# Molecular recognition of a PHP domain-containing protein by a minibinder

The target was a PHP domain-containing protein from an uncultured Oscillibacter species, and the sequence used may represent a single domain of it. Its binding site comprised a strand with backbone groups available for pairing, together with the surrounding helices and loops.

Target sequence: MESRPRVELSCHTYYSSMDGILSPQDWINIAWESGFRALAITDFQDVQAFWKAAKAVESLRREAEPEAFDFKILYGLETVLEDGCLIHLLVQNQAGLEQLYRLLEIARQDRERPFLRKTEIRAHRNGLLIGCPGMDGEVFRGIEDHLDDDSLEEIGGFYDYLSVLPPCHYQQWSKPGKDLILKISALGKRF

Starting minibinder, 65 residues: SFLDLLEEIKKKGKSITTEYEGENGNKAVFIDIKPKDSNLLYIFIFILDKDDNIIGAELIIIIER

The two are predicted to dock like this:
Amino acid sequence: MESRPRVELSCHTYYSSMDGILSPQDWINIAWESGFRALAITDFQDVQAFWKAAKAVESLRREAEPEAFDFKILYGLETVLEDGCLIHLLVQNQAGLEQLYRLLEIARQDRERPFLRKTEIRAHRNGLLIGCPGMDGEVFRGIEDHLDDDSLEEIGGFYDYLSVLPPCHYQQWSKPGKDLILKISALGKRF
Amino acid sequence: SFLDLLEEIKKKGKSITTEYEGENGNKAVFIDIKPKDSNLLYIFIFILDKDDNIIGAELIIIIER
Repeated sequence: MESRPRVELSCHTYYSSMDGILSPQDWINIAWESGFRALAITDFQDVQAFWKAAKAVESLRREAEPEAFDFKILYGLETVLEDGCLIHLLVQNQAGLEQLYRLLEIARQDRERPFLRKTEIRAHRNGLLIGCPGMDGEVFRGIEDHLDDDSLEEIGGFYDYLSVLPPCHYQQWSKPGKDLILKISALGKRF
Repeated sequence: SFLDLLEEIKKKGKSITTEYEGENGNKAVFIDIKPKDSNLLYIFIFILDKDDNIIGAELIIIIER
């Protein structure tokens, strides 16, 4: 974890839906113009944007000075655990990308809708970072359900990071989101 | 607010601010905070326009093992 660039992680939650107004190319252009040198794509249950994003980066490379161009796509996925909690999987390297595709296959086997069990994720986590979203992630739901500190510590031990959504979309989060972060802070050494 | 949360977390540890400037005058500001006696690293991210208005914000919490 210590080798992971922080700039690359800052973009991993910009894109959560394929039916939004903005395309992968629109997001890449916005990130580049805003000073970012990396963008994470974490679409829900879908990796089709990976190919489109790769094409968009190549187009940007052709327009920029080749020597100065330095932009990286972080591939990821938003999916669900068996109990419905959201989880993020972020690719660190080629081995992780292969595991992500394998997990997509597993998520669809013998299931009416895609989901993953933690045991399946553990078996295929090499090269992946496991993230907990702040609104519908397991840690947030555990705090809302008043789980004790031992249970929250166990839950948090599964994840590499927590991601809190931008406040402009969640004005109401200033109440439960602040309480969530303050509770997490109080448990900081136990994680 | 998100800024109120930042101020509360800043009280718990040293903060390091890094800025990146885009070609259109927008800026990305990263404020990293590692509280003492904690396994958590807080990364507050703000996107500013050319007039320094906040047009985006995010918080990432890294769990260091």

The binder's fourth strand paired with target Asp160, Leu162 and Val164, while its first helix lay against target Trp173, Ile181 and Leu182. Each mutant carried one swap in the parent sequence, meaning the best design up to that point. All structures and binding effects described here were inferred by computation, not observed in experiments.

## 1. Leu59 to Phe

Binder Leu59, in the fourth strand, shared a backbone hydrogen bond with target Val164 and packed against Val164 and Ile181. With Phe, the modelled interaction became much weaker, and the swap was dropped. No reliable binding pose emerged. The rigid ring was probably too bulky to fit while the strands stayed paired.

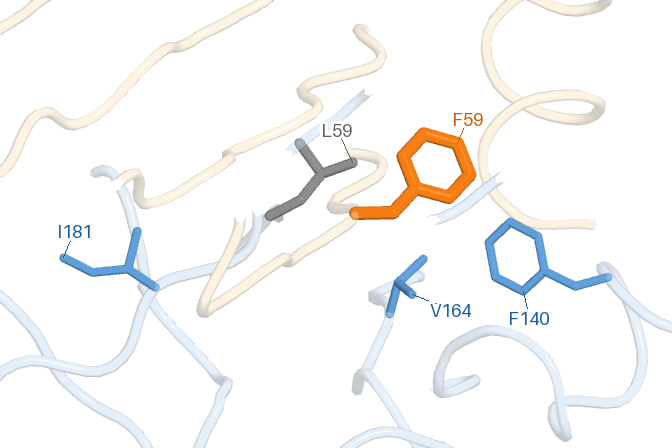
Leu59 to Phe, with the old side chain in gray, the new one in orange, and target Phe140, Val164 and Ile181 in blue. These views use one predicted model apiece and draw its polar contacts as dashes; the discussion ignores those that don't recur across predictions.

## 2. Tyr42 to Phe

Tyr42, in the binder's third strand, rested on target Ser185. The swap to Phe was expected to enhance affinity, and this mutant became the parent sequence. The ring still met Ser185, and binder Ile62 gained contact with target Leu9. Removing the hydroxyl may have spared the cost of burying a polar group without a good partner.

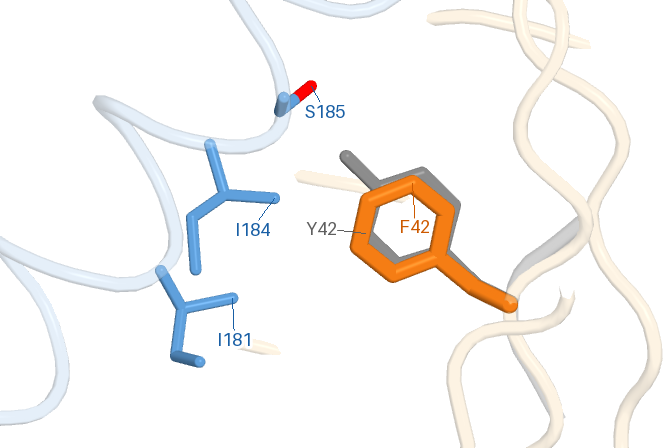
Tyr42 to Phe, beside target Ile181, Ile184 and Ser185.

## 3. Arg65 to Trp

The binder's C-terminal Arg65 hydrogen-bonded to the backbone of target Gly156 and Tyr159 and lay against Gly157. Trp was predicted to reduce affinity sharply, so Arg stayed. The mutant could not be placed with confidence. Arginine offers several hydrogen-bond donors on a flexible arm, an arrangement that an indole ring presumably could not reproduce.

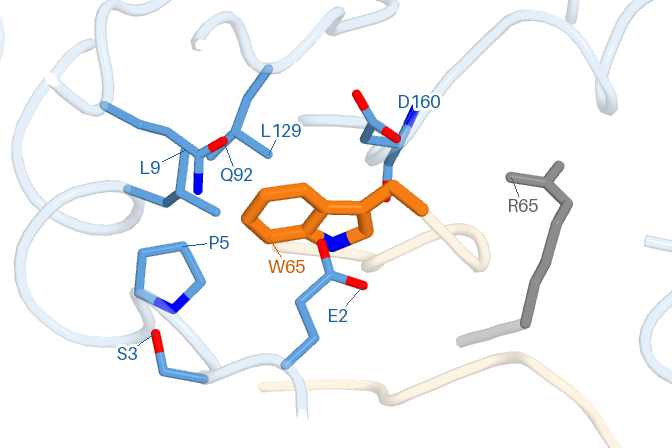
Arg65 to Trp, overlaid on the parent pose, with target residues including Pro5, Leu129 and Asp160.

## 4. Ser1 to Leu

At the binder's N-terminus, Ser1 only grazed target Lys178. The modelled interaction weakened with Leu, which was not retained. Leu packed against target Ser174 and Lys178, and binder Phe2 reached target Val164, but binder Leu5 lost its contact with Lys178. The added bulk may have nudged the helix into a less favorable position.

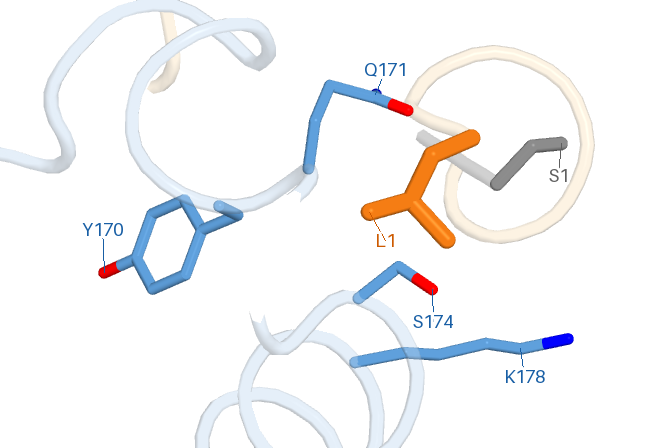
Ser1 to Leu, near target Tyr170, Gln171, Ser174 and Lys178.

## 5. Leu41 to Met

Leu41, in the binder's third strand, made marginal contact with target Arg4. Met left predicted affinity about the same, and the parent sequence stood. The new side chain had no consistent target partner, suggesting that this position contributed little to recognition.

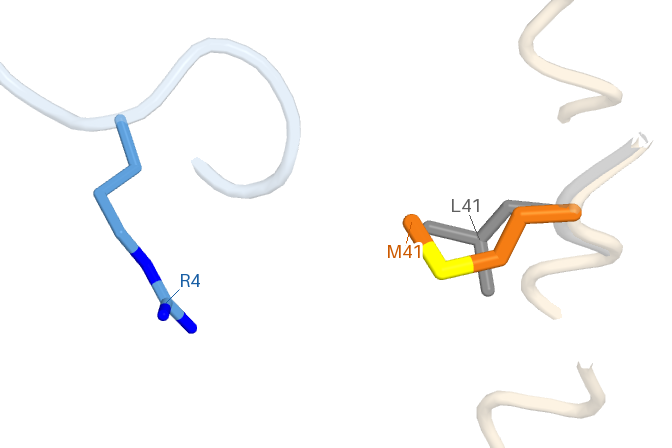
Leu41 to Met, with target Arg4.

## 6. Asp37 to Glu

Binder Asp37, in a loop, lay against target Lys189. With Glu, the modelled interaction was essentially unchanged, so Asp remained. The longer side chain formed a salt bridge with Lys189, but the costs of shedding water and ordering flexible side chains may have cancelled the attraction.

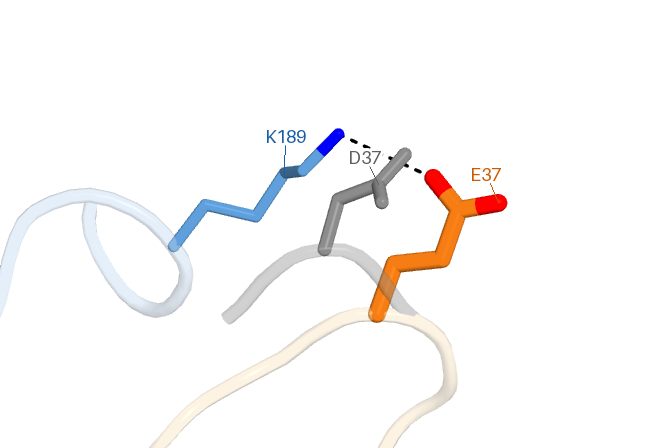
Asp37 to Glu, next to target Lys189.

## 7. Ala57 to Pro

Ala57, in the binder's fourth strand, brushed target Leu165 and Pro166. Pro was expected to reduce affinity greatly and was discarded. No dependable pose was found. Proline restricts the backbone and lacks an amide hydrogen, so it probably distorted the strand that paired with the target.

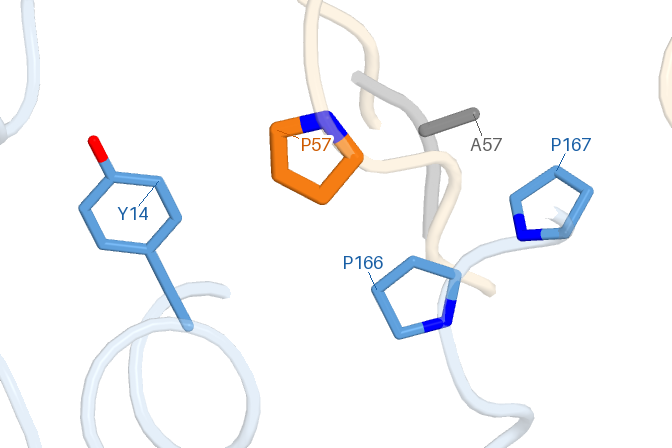
Ala57 to Pro, overlaid on the parent pose, with target Tyr14, Pro166 and Pro167.

## 8. Leu5 to Phe

From the binder's first helix, Leu5 packed against target Lys178, Ile181 and Leu182. Phe made the modelled interaction far weaker, and Leu was kept. The ring still touched Ile181 and Leu182 but not Lys178, while binder Ile43 and Ile45 parted from target Arg6 and Ser10, respectively. These losses elsewhere suggested that accommodating the ring shifted the binder.

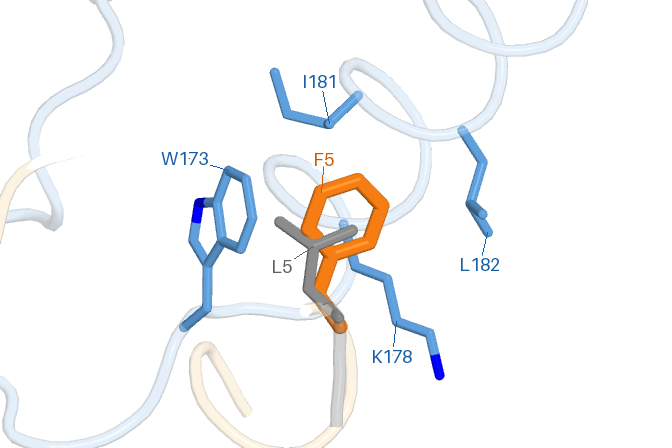
Leu5 to Phe, among target Trp173, Lys178, Ile181 and Leu182.

## 9. Ile61 to Val

Ile61, in the binder's fourth strand, paired through its backbone with target Leu162 and contacted Leu162 and Ile181. Predicted affinity fell steeply with Val, and the swap was rejected. The Leu162 interactions survived, but the Ile181 contact disappeared, as did those of binder Tyr20 with target Gly35 and binder Ile45 with target Phe36. Losing one carbon apparently left this hydrophobic spot underfilled.

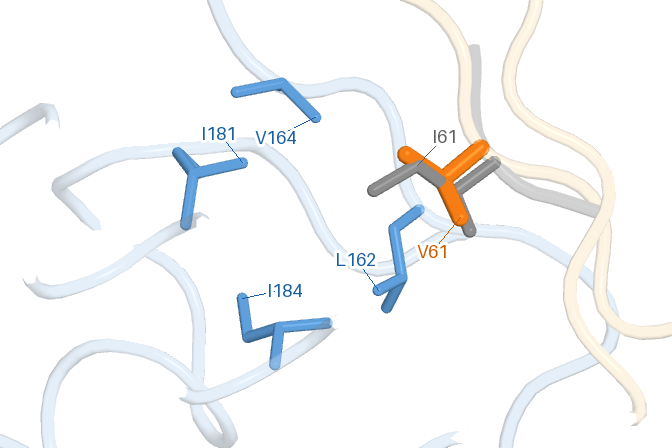
Ile61 to Val, with target Leu162, Val164, Ile181 and Ile184.

## 10. Ile63 to Arg

Further along that strand, binder Ile63 shared a backbone hydrogen bond with target Asp160 and nestled against Tyr159, Asp160 and Phe191. Arg weakened the modelled interaction severely and was not adopted. The mutant had no convincing pose. Despite the nearby aspartate, these partly aromatic surroundings likely favored a compact nonpolar group over a long charged one.

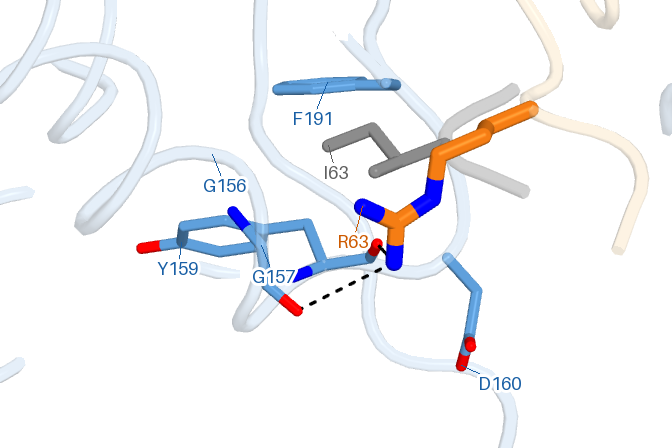
Ile63 to Arg, with target residues including Tyr159, Asp160 and Phe191.

## 11. Ala57 to Gln

Binder Ala57 lightly touched target Leu165 and Pro166. Gln was expected to have little effect on affinity, and Ala stayed. Gln skimmed the same residues and target Tyr170, while binder Tyr20 lost target Gly35 and binder Ile45 lost target Ser10 and Phe36. Tolerance of this larger residue suggested that proline's penalty had come from its backbone chemistry.

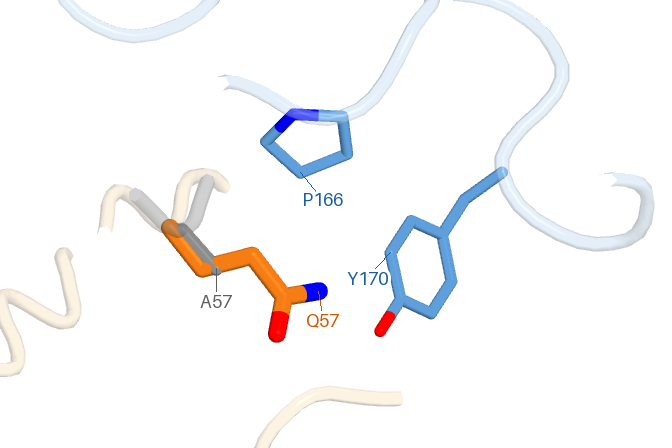
Ala57 to Gln, with the parent overlaid on the mutant pose, near target Pro166 and Tyr170.

## 12. Ile43 to Lys

Ile43, in the binder's third strand, leaned on target Arg6. The modelled interaction grew stronger with Lys, which joined Phe42 in the parent sequence. The swap put like charges close together at Arg6. Binder Ala57 gained contact with target Tyr170, whereas binder Tyr20, Ile45 and Ile62 lost target Gly35, Phe36 and Leu9, respectively. These contacts did not explain the improvement.

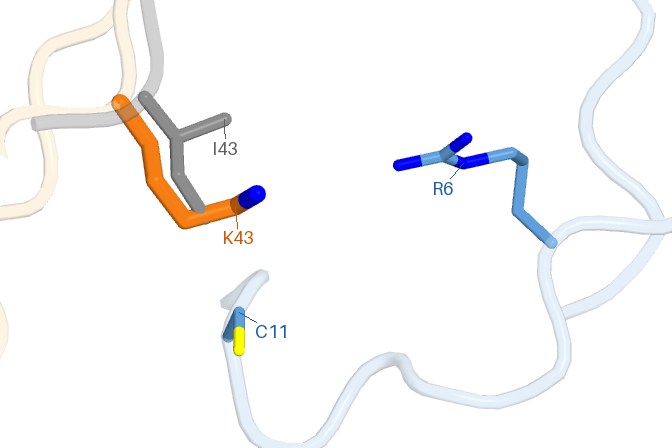
Ile43 to Lys, beside target Arg6 and Cys11.

## 13. Ile61 to Ala

In the new parent sequence, binder Ile61 packed against target Leu162 and paired with its backbone. Ala was predicted to reduce affinity drastically and was set aside. No trustworthy pose remained. As with Val, the likely cause was too little hydrophobic bulk to support the paired strands.

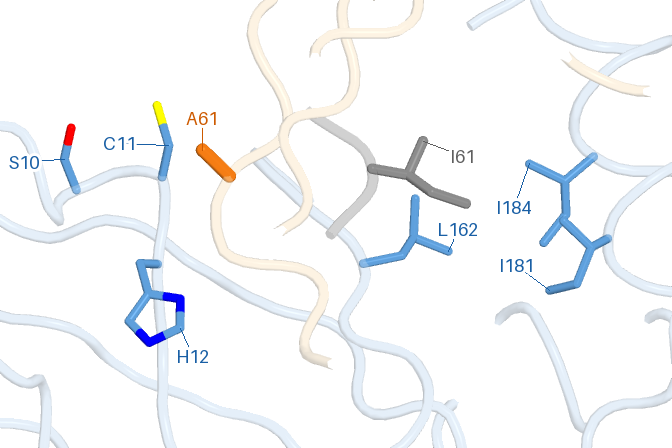
Ile61 to Ala, overlaid on the parent pose, with target residues including Leu162, Ile181 and Ile184.

## 14. Lys12 to Gln

Lys12, in the binder's first helix, rested against target Ser185. The modelled interaction held about steady with Gln, and Lys was retained. Gln hydrogen-bonded to Ser185, but binder Arg65 lost its bond to the backbone of target Phe191, and binder Glu23 approached the like-charged target Glu33. These changes may have offset one another.

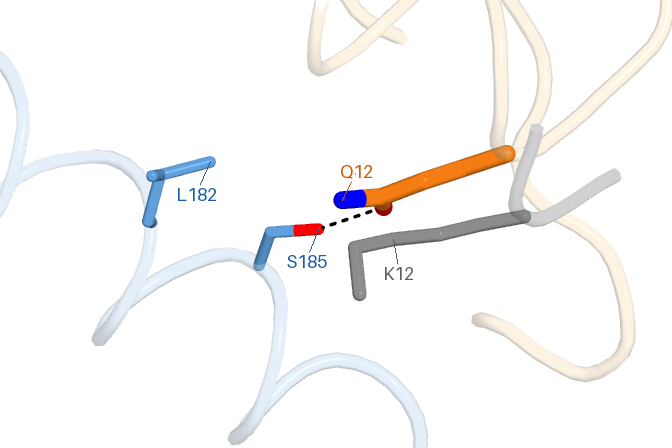
Lys12 to Gln, near target Leu182 and Ser185.

## 15. Arg65 to Tyr

Binder Arg65 hydrogen-bonded to the backbone of target Gly156, Tyr159 and Phe191 and touched Gly157. Tyr brought a large fall in expected affinity, leaving the parent sequence in place. Its binding pose was uncertain. Like Trp, it probably could not replace arginine's charge and spread of donors.

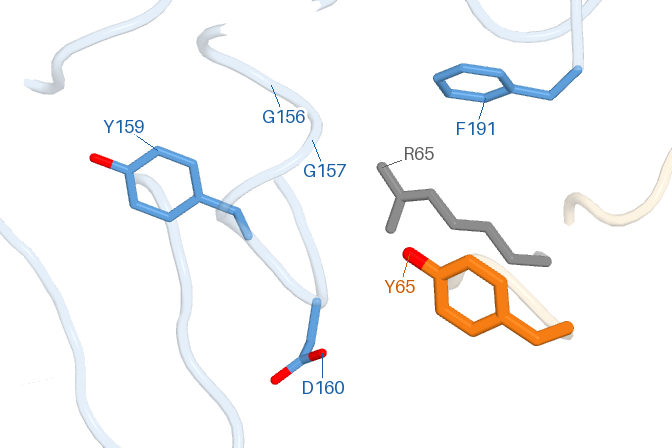
Arg65 to Tyr, with target Gly156, Gly157, Tyr159, Asp160 and Phe191.

## 16. Glu21 to Lys

Glu21, in the binder's first strand, scarcely reached target Gly35. Lys was expected to enhance affinity and was carried into the parent sequence. Its own contact stayed marginal, but binder Tyr20 and Ile45 regained target Gly35 and Phe36, and binder Asn26 hydrogen-bonded to target Ser34. Binder Ala57 lost target Tyr170. The charge reversal probably acted indirectly, perhaps by easing repulsion near target Glu33.

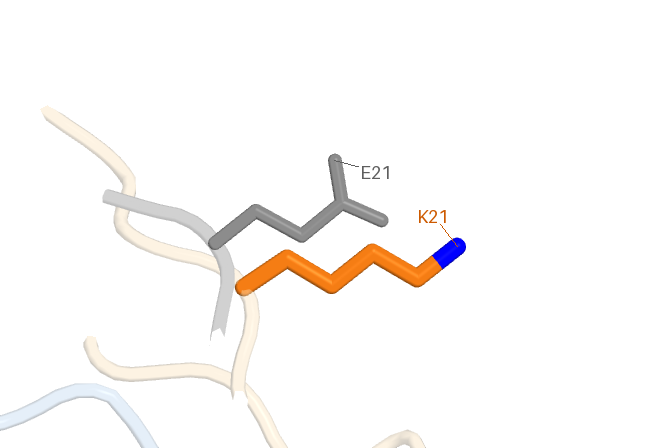
Glu21 to Lys, with no target residue close enough to be drawn.

## 17. Ile47 to Lys

Ile47, in the binder's third strand, sat against target Phe36. Lys made no appreciable difference to predicted affinity and was not taken forward. It contacted both Phe36 and Ser34 of the target, while binder Asn24 lost a hydrogen bond to target Glu33. Lysine's hydrocarbon stem may have stood in for isoleucine.

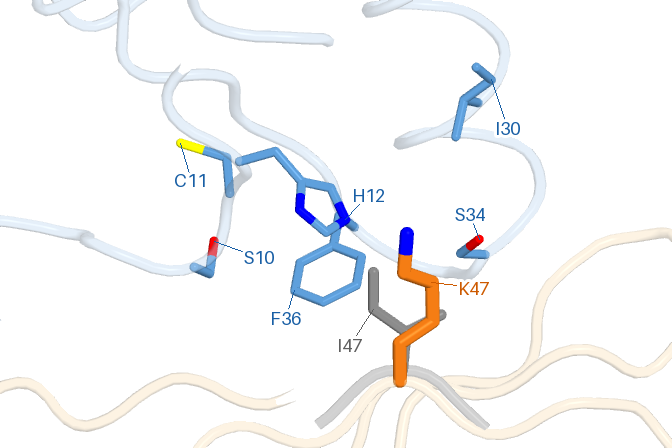
Ile47 to Lys, with target residues including Ile30, Ser34 and Phe36.

## 18. Arg65 to Tyr

With Lys21 now in the binder, its Arg65 still bonded to the backbone of target Gly156, Tyr159 and Phe191 and lay against Gly157. Tyr again made the modelled interaction much weaker, and Arg was kept. No well-defined pose appeared, suggesting that the gain from Lys21 could not make up for these backbone bonds.

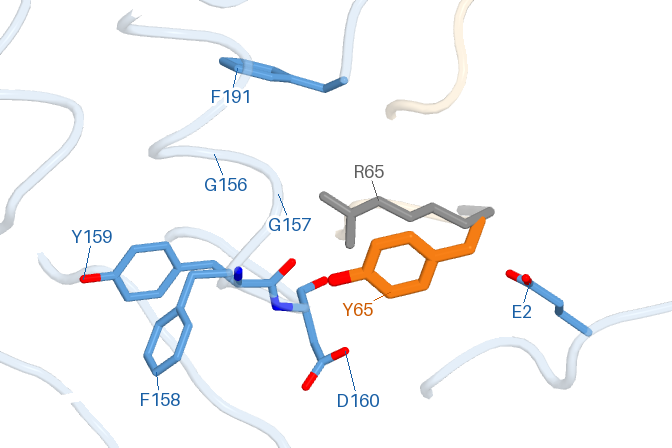
Arg65 to Tyr, overlaid on the parent pose, with target residues including Gly156, Tyr159 and Phe191.

## The resulting design and the target's preferences

The best design combined Tyr42 to Phe, Ile43 to Lys and Glu21 to Lys. Its interface was confidently predicted, and its modelled interaction was far stronger than that of the starting binder.

Final sequence: SFLDLLEEIKKKGKSITTEYKGENGNKAVFIDIKPKDSNLLFKFIFILDKDDNIIGAELIIIIER

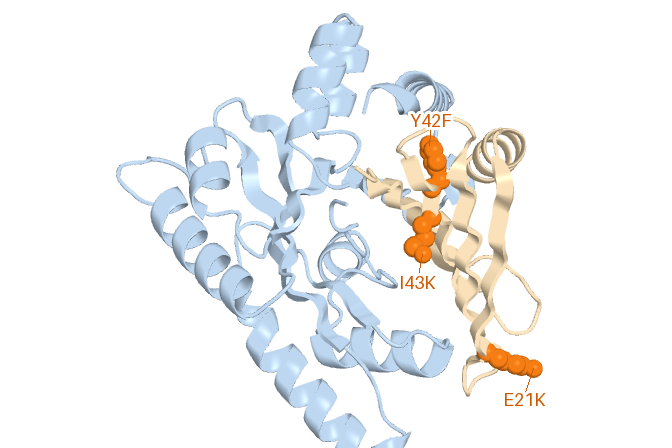
The whole final complex, with the target in pale blue, the binder in pale orange and side chains that differ from the start as orange spheres.

The predictions favored a binder strand paired with target Val164, Leu162 and Asp160 through binder Leu59, Ile61 and Ile63, supported by binder Leu5 against target Ile181 and Leu182. These positions appeared to need aliphatic side chains of closely matched size. At binder position 65, they favored Arg, bonded to the target backbone.

Predicted gains came from outside this core, with Phe at binder position 42 and Lys at 21 and 43, while the swaps tried at 12, 37, 41 and 47 were neutral. The models argued against aromatic rings at binder positions 5, 59 and 65, shorter side chains at 61, Arg at 63, Leu at 1, and Pro at 57 in the pairing strand.